# A nanobody against a Bacillota carrier domain

A serine near the start of a helix, flanked by an aspartate and a methionine, marked the site on this target, a carrier domain-containing protein from Bacillota. The binder was a 120-residue nanobody, numbered here sequentially along its chain. All structures and all effects of sequence changes were computed, not measured.

Target sequence: MKELMEILEDLLPGIPLEGRTDLVESGDLDSMTILNLISDISDEFDVEIPVSEVVPENFQSPEAIMALIEKLQ

Starting nanobody: QVQLQESGGGLVQAGGSLRLSCAASGSVSDFAVAGWYRQAPGKEREQVAGIFVNGSTVYADSVKGRFTISRDNDTVYLQMNSLKPEDTAVYYCAAAFADERSGYRLYIYWGQGTQVTVSS

Computed backbone of the complex, before any changes:
Amino acid sequence: MKELMEILEDLLPGIPLEGRTDLVESGDLDSMTILNLISDISDEFDVEIPVSEVVPENFQSPEAIMALIEKLQ
Amino acid sequence: QVQLQESGGGLVQAGGSLRLSCAASGSVSDFAVAGWYRQAPGKEREQVAGIFVNGSTVYADSVKGRFTISRDNDTVYLQMNSLKPEDTAVYYCAAAFADERSGYRLYIYWGQGTQVTVSS
């Protein structure tokens, strides 16, 4: 989780992350940022995210993103 | 190498419509996620619309109800209705592709941009 939060803070500077469940819906985490996030997660956690998992619900919160990572490890 | 090519931009009067297309050159499987972005002079680039592999869409509040993002196999569209002068910007498409030959690693591709100008 700490490593994920560092990645998110780098990608979304100045965006509050605590308790968020609407990162994609709000527009803070847009499609381009999701692509960069996938690249950074793949490198940090040594996972490959399948195309089928690239859906809004997996990226709405830091907790949802971490759950996706843990599922793929 | 995959390249994205935008088309459909131009000059239109307020209240008019344009349809932007973004096509991949070369052989690609499917978009994992794609989006349309715009940048007006003196402003930061913003996401206008995004579409995910499952068909889910997201829109900026400023365009909801007026713009529709859609896709077929390797082409992404943006239907822009009820255009306003505030929509004037360079519009960019961006997409991630997974290629079987690349081992399903997603790569990010950007178009070069197409100008949309809405006159009053």

In the starting model, the binder's framework residues Y37 and Q47 hydrogen-bonded to that serine, target S31. CDR2 lay against the target's V51 to P56 stretch, while CDR3 met the helix bearing L35 and I38. Each trial altered the working design, meaning the best one so far.

## The CDR loops and the nonpolar face

Trial 1 made the CDR2 substitution V53Y, and predicted affinity was similar to the working design's. Valine had rested against target V51, and tyrosine also reached S52. The extra reach brought no evident benefit, so valine stayed.

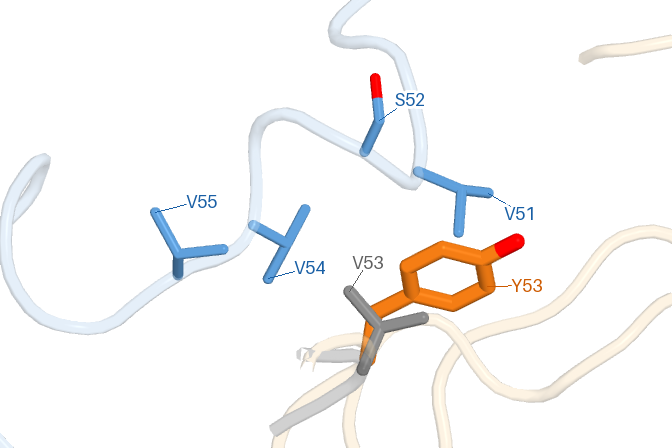
V53Y beside target V51, S52, V54 and V55, with the old side chain gray, the new one orange and target residues blue. Dashes in these pictures mark polar contacts in a single prediction; the text follows the consensus of the predictions, so the two can differ.

Trial 2 combined A34L in CDR1 with F52I in CDR2, and predicted binding heavily favored the working design. Binder A34 had only grazed target S31, while F52 had covered target V24, I34, V54, V55 and P56. The variant could not be placed reliably. Crowding by leucine or loss of the ring could have been responsible.

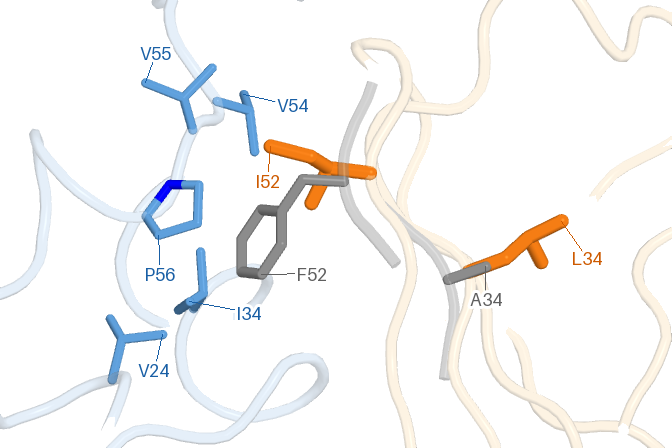
F52I and A34L, laid onto the earlier pose, with target V24, I34, V54, V55 and P56.

In trial 3, the G103L form of CDR3 was predicted to grip the target about as tightly. Glycine had brushed target E48, and leucine found no stable partner. Binder V33 and I108 also slipped away from target V54 and N36, respectively. The substitution was set aside.

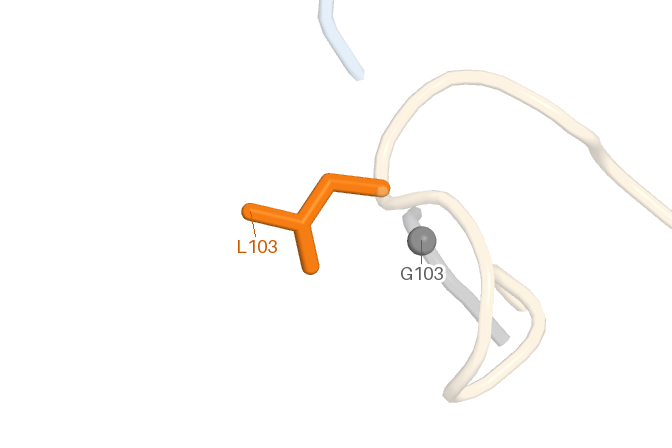
G103L, with the old binder laid onto the new pose and no target residue near enough to draw.

Trial 4 made A96G in CDR3, and predicted affinity was higher. Alanine had pressed against target L35, which glycine hardly reached, but binder A94 now met target M32. Removing a methyl group may have let the loop settle better against the helix. A96G entered the working design.

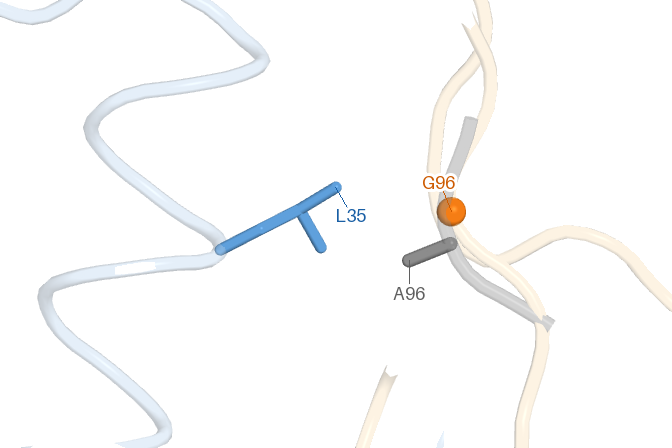
A96G beside target L35.

Trial 5 paired F52W in CDR2 with Y104H in CDR3, and predicted binding was a tie. Tryptophan kept the phenylalanine's partners and added target F59, while histidine loosened the tyrosine's contact with target E48. Binder R105 gained packing with target S42 and a salt bridge to D46, but binder A94 left target M32. Gains and losses may have cancelled, and neither substitution was kept.

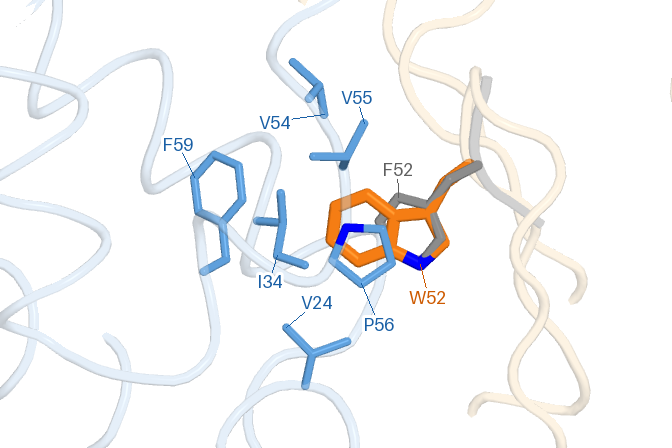
F52W among target V24, I34, V54, V55, P56 and F59.

In trial 6, the form carrying N54W in CDR2 and A94L in CDR3 was predicted to grip far less tightly. Asparagine had lain against target V55 and alanine against target M32, but the variant had no trustworthy pose. Both substitutions added bulk at existing contacts, so either might have crowded the interface.

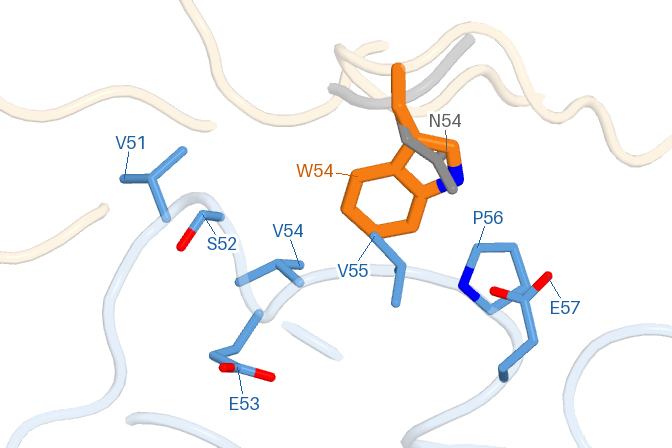
N54W, laid onto the earlier pose, beside target V51 through E57.

Trial 7 made S56A in CDR2, and predicted affinity was similar. Both side chains sat against target P56, suggesting that the serine's hydroxyl contributed little there. Serine remained.

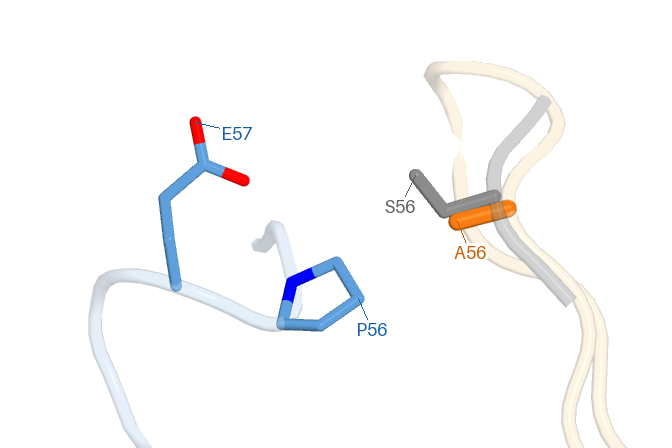
S56A beside target P56 and E57.

Trial 8 tested F52M in CDR2, and the predicted advantage went to the working design. Methionine kept target V55 and P56 but lost V24, I34 and V54. Binder A34 gained a backbone hydrogen bond to target S31, while binder Y104 left target E48. A flexible chain seemed to cover this broad nonpolar patch less well than a ring.

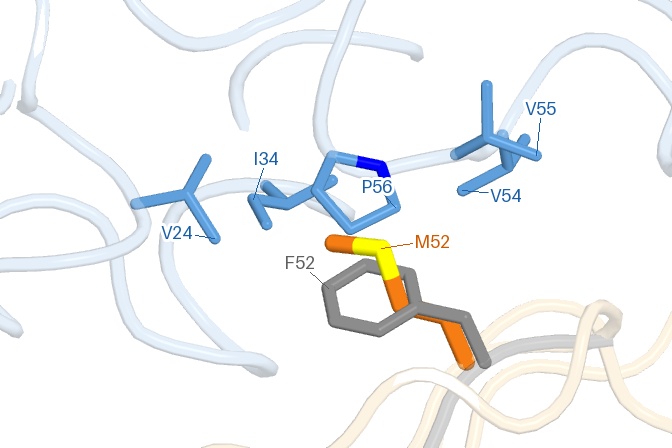
F52M with target V24, I34, V54, V55 and P56.

## CDR3 and the helix bearing target L35

In trial 9, the I108T form of CDR3 was predicted to hold the target just as tightly. Isoleucine had touched target M32, L35 and N36, and the smaller, more polar threonine gave up N36. Binder D30 gained target V51, while binder Y104 lost target E48. The substitution was not adopted.

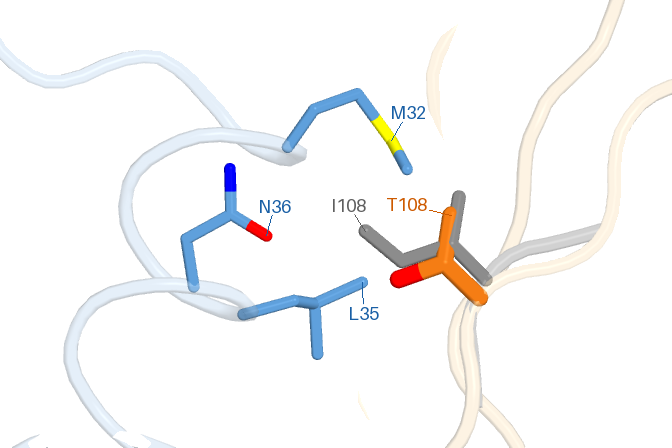
I108T beside target M32, L35 and N36.

Trial 10 made I108V, and predicted affinity was again similar. Valine likewise kept target M32 and L35 without reaching N36. That contact therefore looked dispensable, and polarity seemed to matter little at this size. Isoleucine stayed in place.

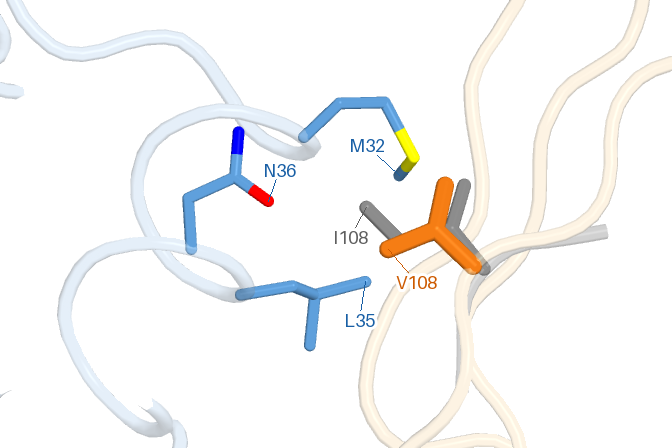
I108V beside target M32, L35 and N36.

Trial 11 made L106Y in CDR3, and predicted binding strongly favored the variant. Leucine had packed against target L35 and I38. Tyrosine kept both, reached V51 and V54, and hydrogen-bonded to the target backbone at I49, P50 and V51. Binder V33 also gained target M32. A ring tipped with a hydroxyl apparently suited a nonpolar surface edged by available backbone groups. L106Y was carried forward.

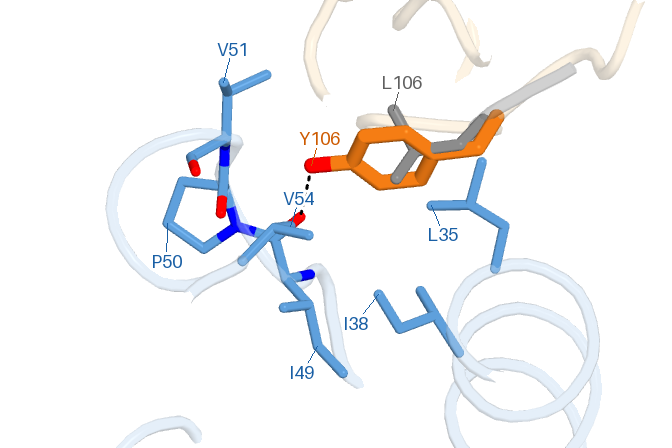
L106Y among target L35, I38, I49, P50, V51 and V54.

## CDR1, CDR3 and the surface around target P50

In trial 12, the V33I form of CDR1 was predicted to grip about as tightly as the working design. Valine had touched target M32 and L35, and the longer isoleucine added S31, I34 and V54. More contact did not translate into a predicted gain, so the working design was unchanged.

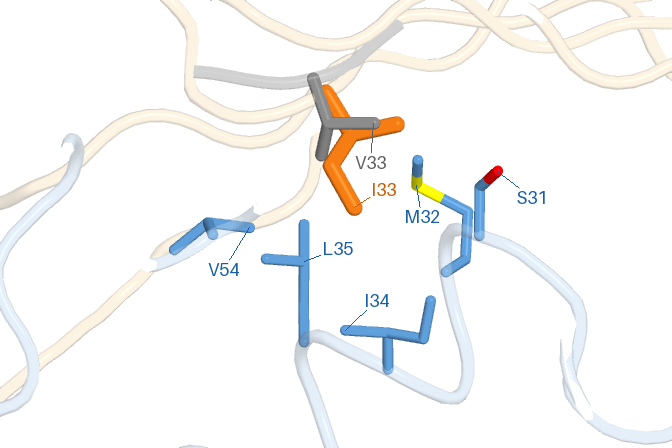
V33I among target S31, M32, I34, L35 and V54.

Trial 13 combined V33I with Y104W in CDR3, and predicted affinity was higher. Binder position 33 kept target L35 and exchanged M32 for S31. At position 104, tyrosine had lain on target I49 and P50, whereas the broader tryptophan spanned E48 through V51. Since V33I alone had tied, tryptophan was the likely source of the gain, though the pair may have cooperated. Both were kept.

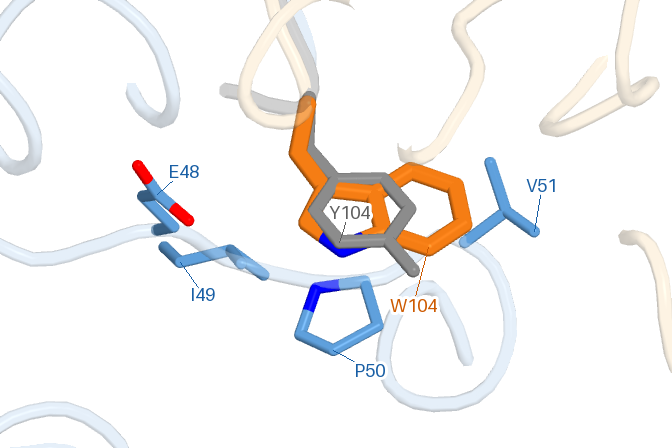
Y104W against target E48, I49, P50 and V51.

Trial 14 tested Y106H in CDR3, and the working design held a large predicted advantage. Histidine made no lasting target contact, losing the tyrosine's packing and its hydrogen bonds to the I49 to V51 backbone. The shorter, more polar ring probably could neither fill the space nor reach that backbone.

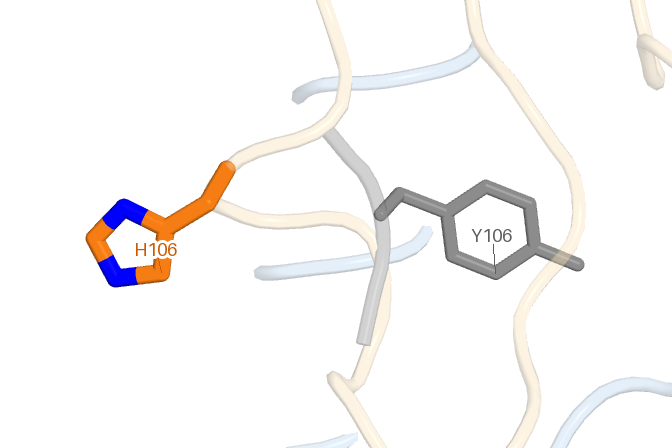
Y106H, with the old binder laid onto the new pose and no target residue near enough to draw.

In trial 15, the W104T form of CDR3 was predicted to grip less tightly. Threonine retained only target E48, giving up I49, P50 and V51, and binder A32 also lost target V51. This supported the idea that a broad ring was useful across this stretch, and tryptophan stayed.

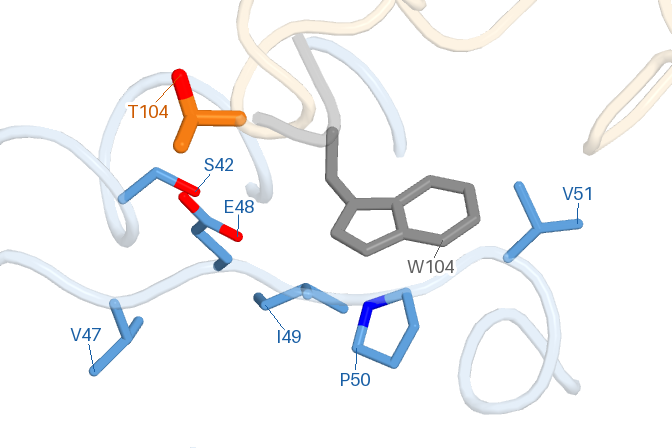
W104T with target S42 and V47 through V51.

Trial 16 made Y106F, and predicted affinity was far lower. Phenylalanine still packed against target L35, I38 and V51, but lost V54 and the backbone hydrogen bonds. Binder W104 came off target I49 and P50, and binder A32 off V51. Only a hydroxyl had been removed, so its bonds probably anchored both the tyrosine and the neighboring loop.

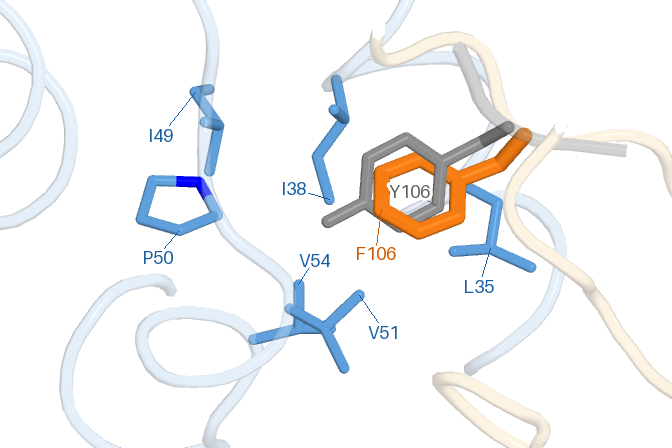
Y106F among target L35, I38, I49, P50, V51 and V54.

## The flanks of the CDR3 contact

Trial 17 made G103P, and predicted binding greatly favored the working design. Glycine had skimmed target E48, and proline only skimmed E48 and I49. However, binder A32 and W104 lost target V51, and binder Y106 lost target V54. Leucine had been tolerated here earlier, so proline's constrained backbone was a likelier cause than its size.

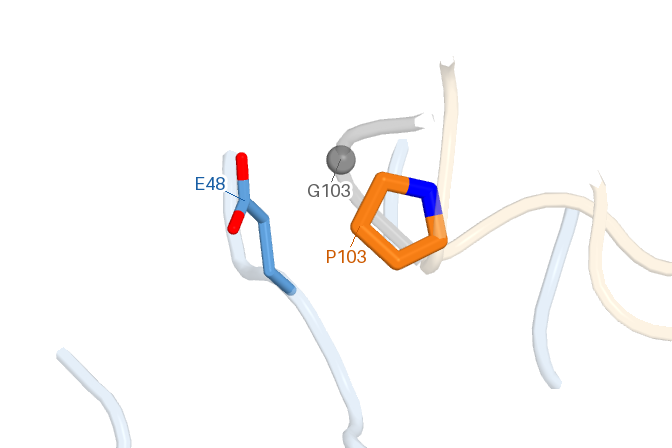
G103P near target E48.

In trial 18, the I108G form was predicted to grip more tightly. Glycine all but gave up the isoleucine's packing on target M32 and L35, and binder Y106 also left L35. In exchange, binder A34 and Y37 gained hydrogen bonds to target S31, and binder V53 met target S52. Removing the side chain may have allowed a reseating that trimming it to threonine or valine had not. I108G was kept.

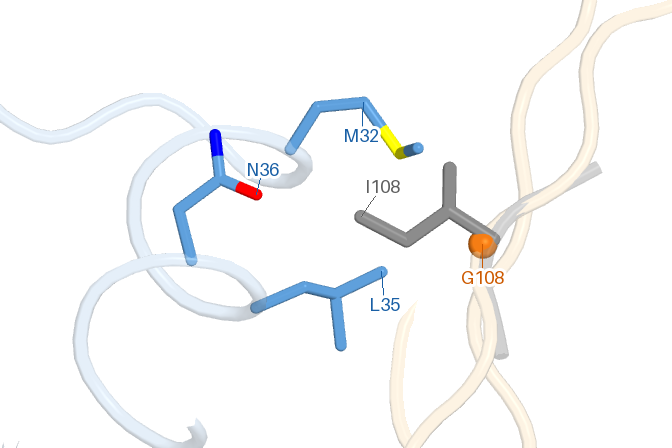
I108G beside target M32, L35 and N36.

## The whole interface

The best design overall carried V33I, A96G, Y104W, L106Y and I108G. It was predicted to bind far better than the starting nanobody, with a confidently modelled interface.

Final nanobody: QVQLQESGGGLVQAGGSLRLSCAASGSVSDFAIAGWYRQAPGKEREQVAGIFVNGSTVYADSVKGRFTISRDNDTVYLQMNSLKPEDTAVYYCAAGFADERSGWRYYGYWGQGTQVTVSS

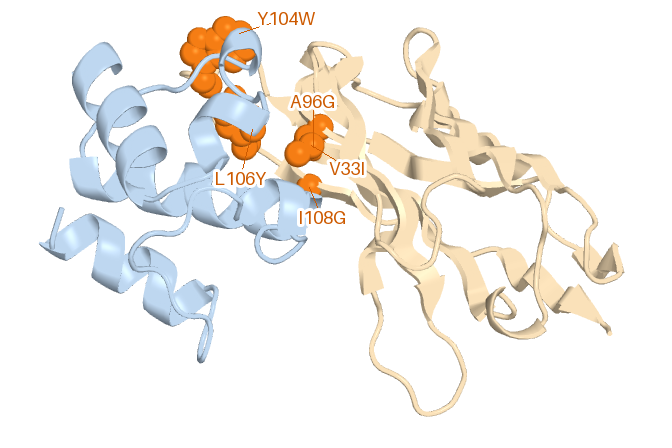
The final complex, with the target pale blue, the binder pale orange and side chains that differ from the start shown as orange spheres.

The predictions favored aromatic side chains at three binder positions. Position 106 called for tyrosine, with its ring against target I38, V51 and V54 and its hydroxyl available to the I49 to V51 backbone. Position 104 favored tryptophan spread over target E48 through V51. Position 52 suited phenylalanine, and possibly tryptophan, on the nonpolar patch of target V24, I34, V54, V55 and P56.

Binder A34, Y37 and Q47 supplied hydrogen bonds around target S31, while binder A94 and W110 packed against target M32, although these roles were not tested individually. Facing target L35, the predictions favored glycine at binder positions 96 and 108. Extra contacts from positions 33 or 53 alone offered no clear gain.

The predictions argued against histidine or phenylalanine at 106, threonine at 104, methionine at 52 and proline at 103. They also disfavored the pairs A34L with F52I and N54W with A94L, without showing which member of each was responsible.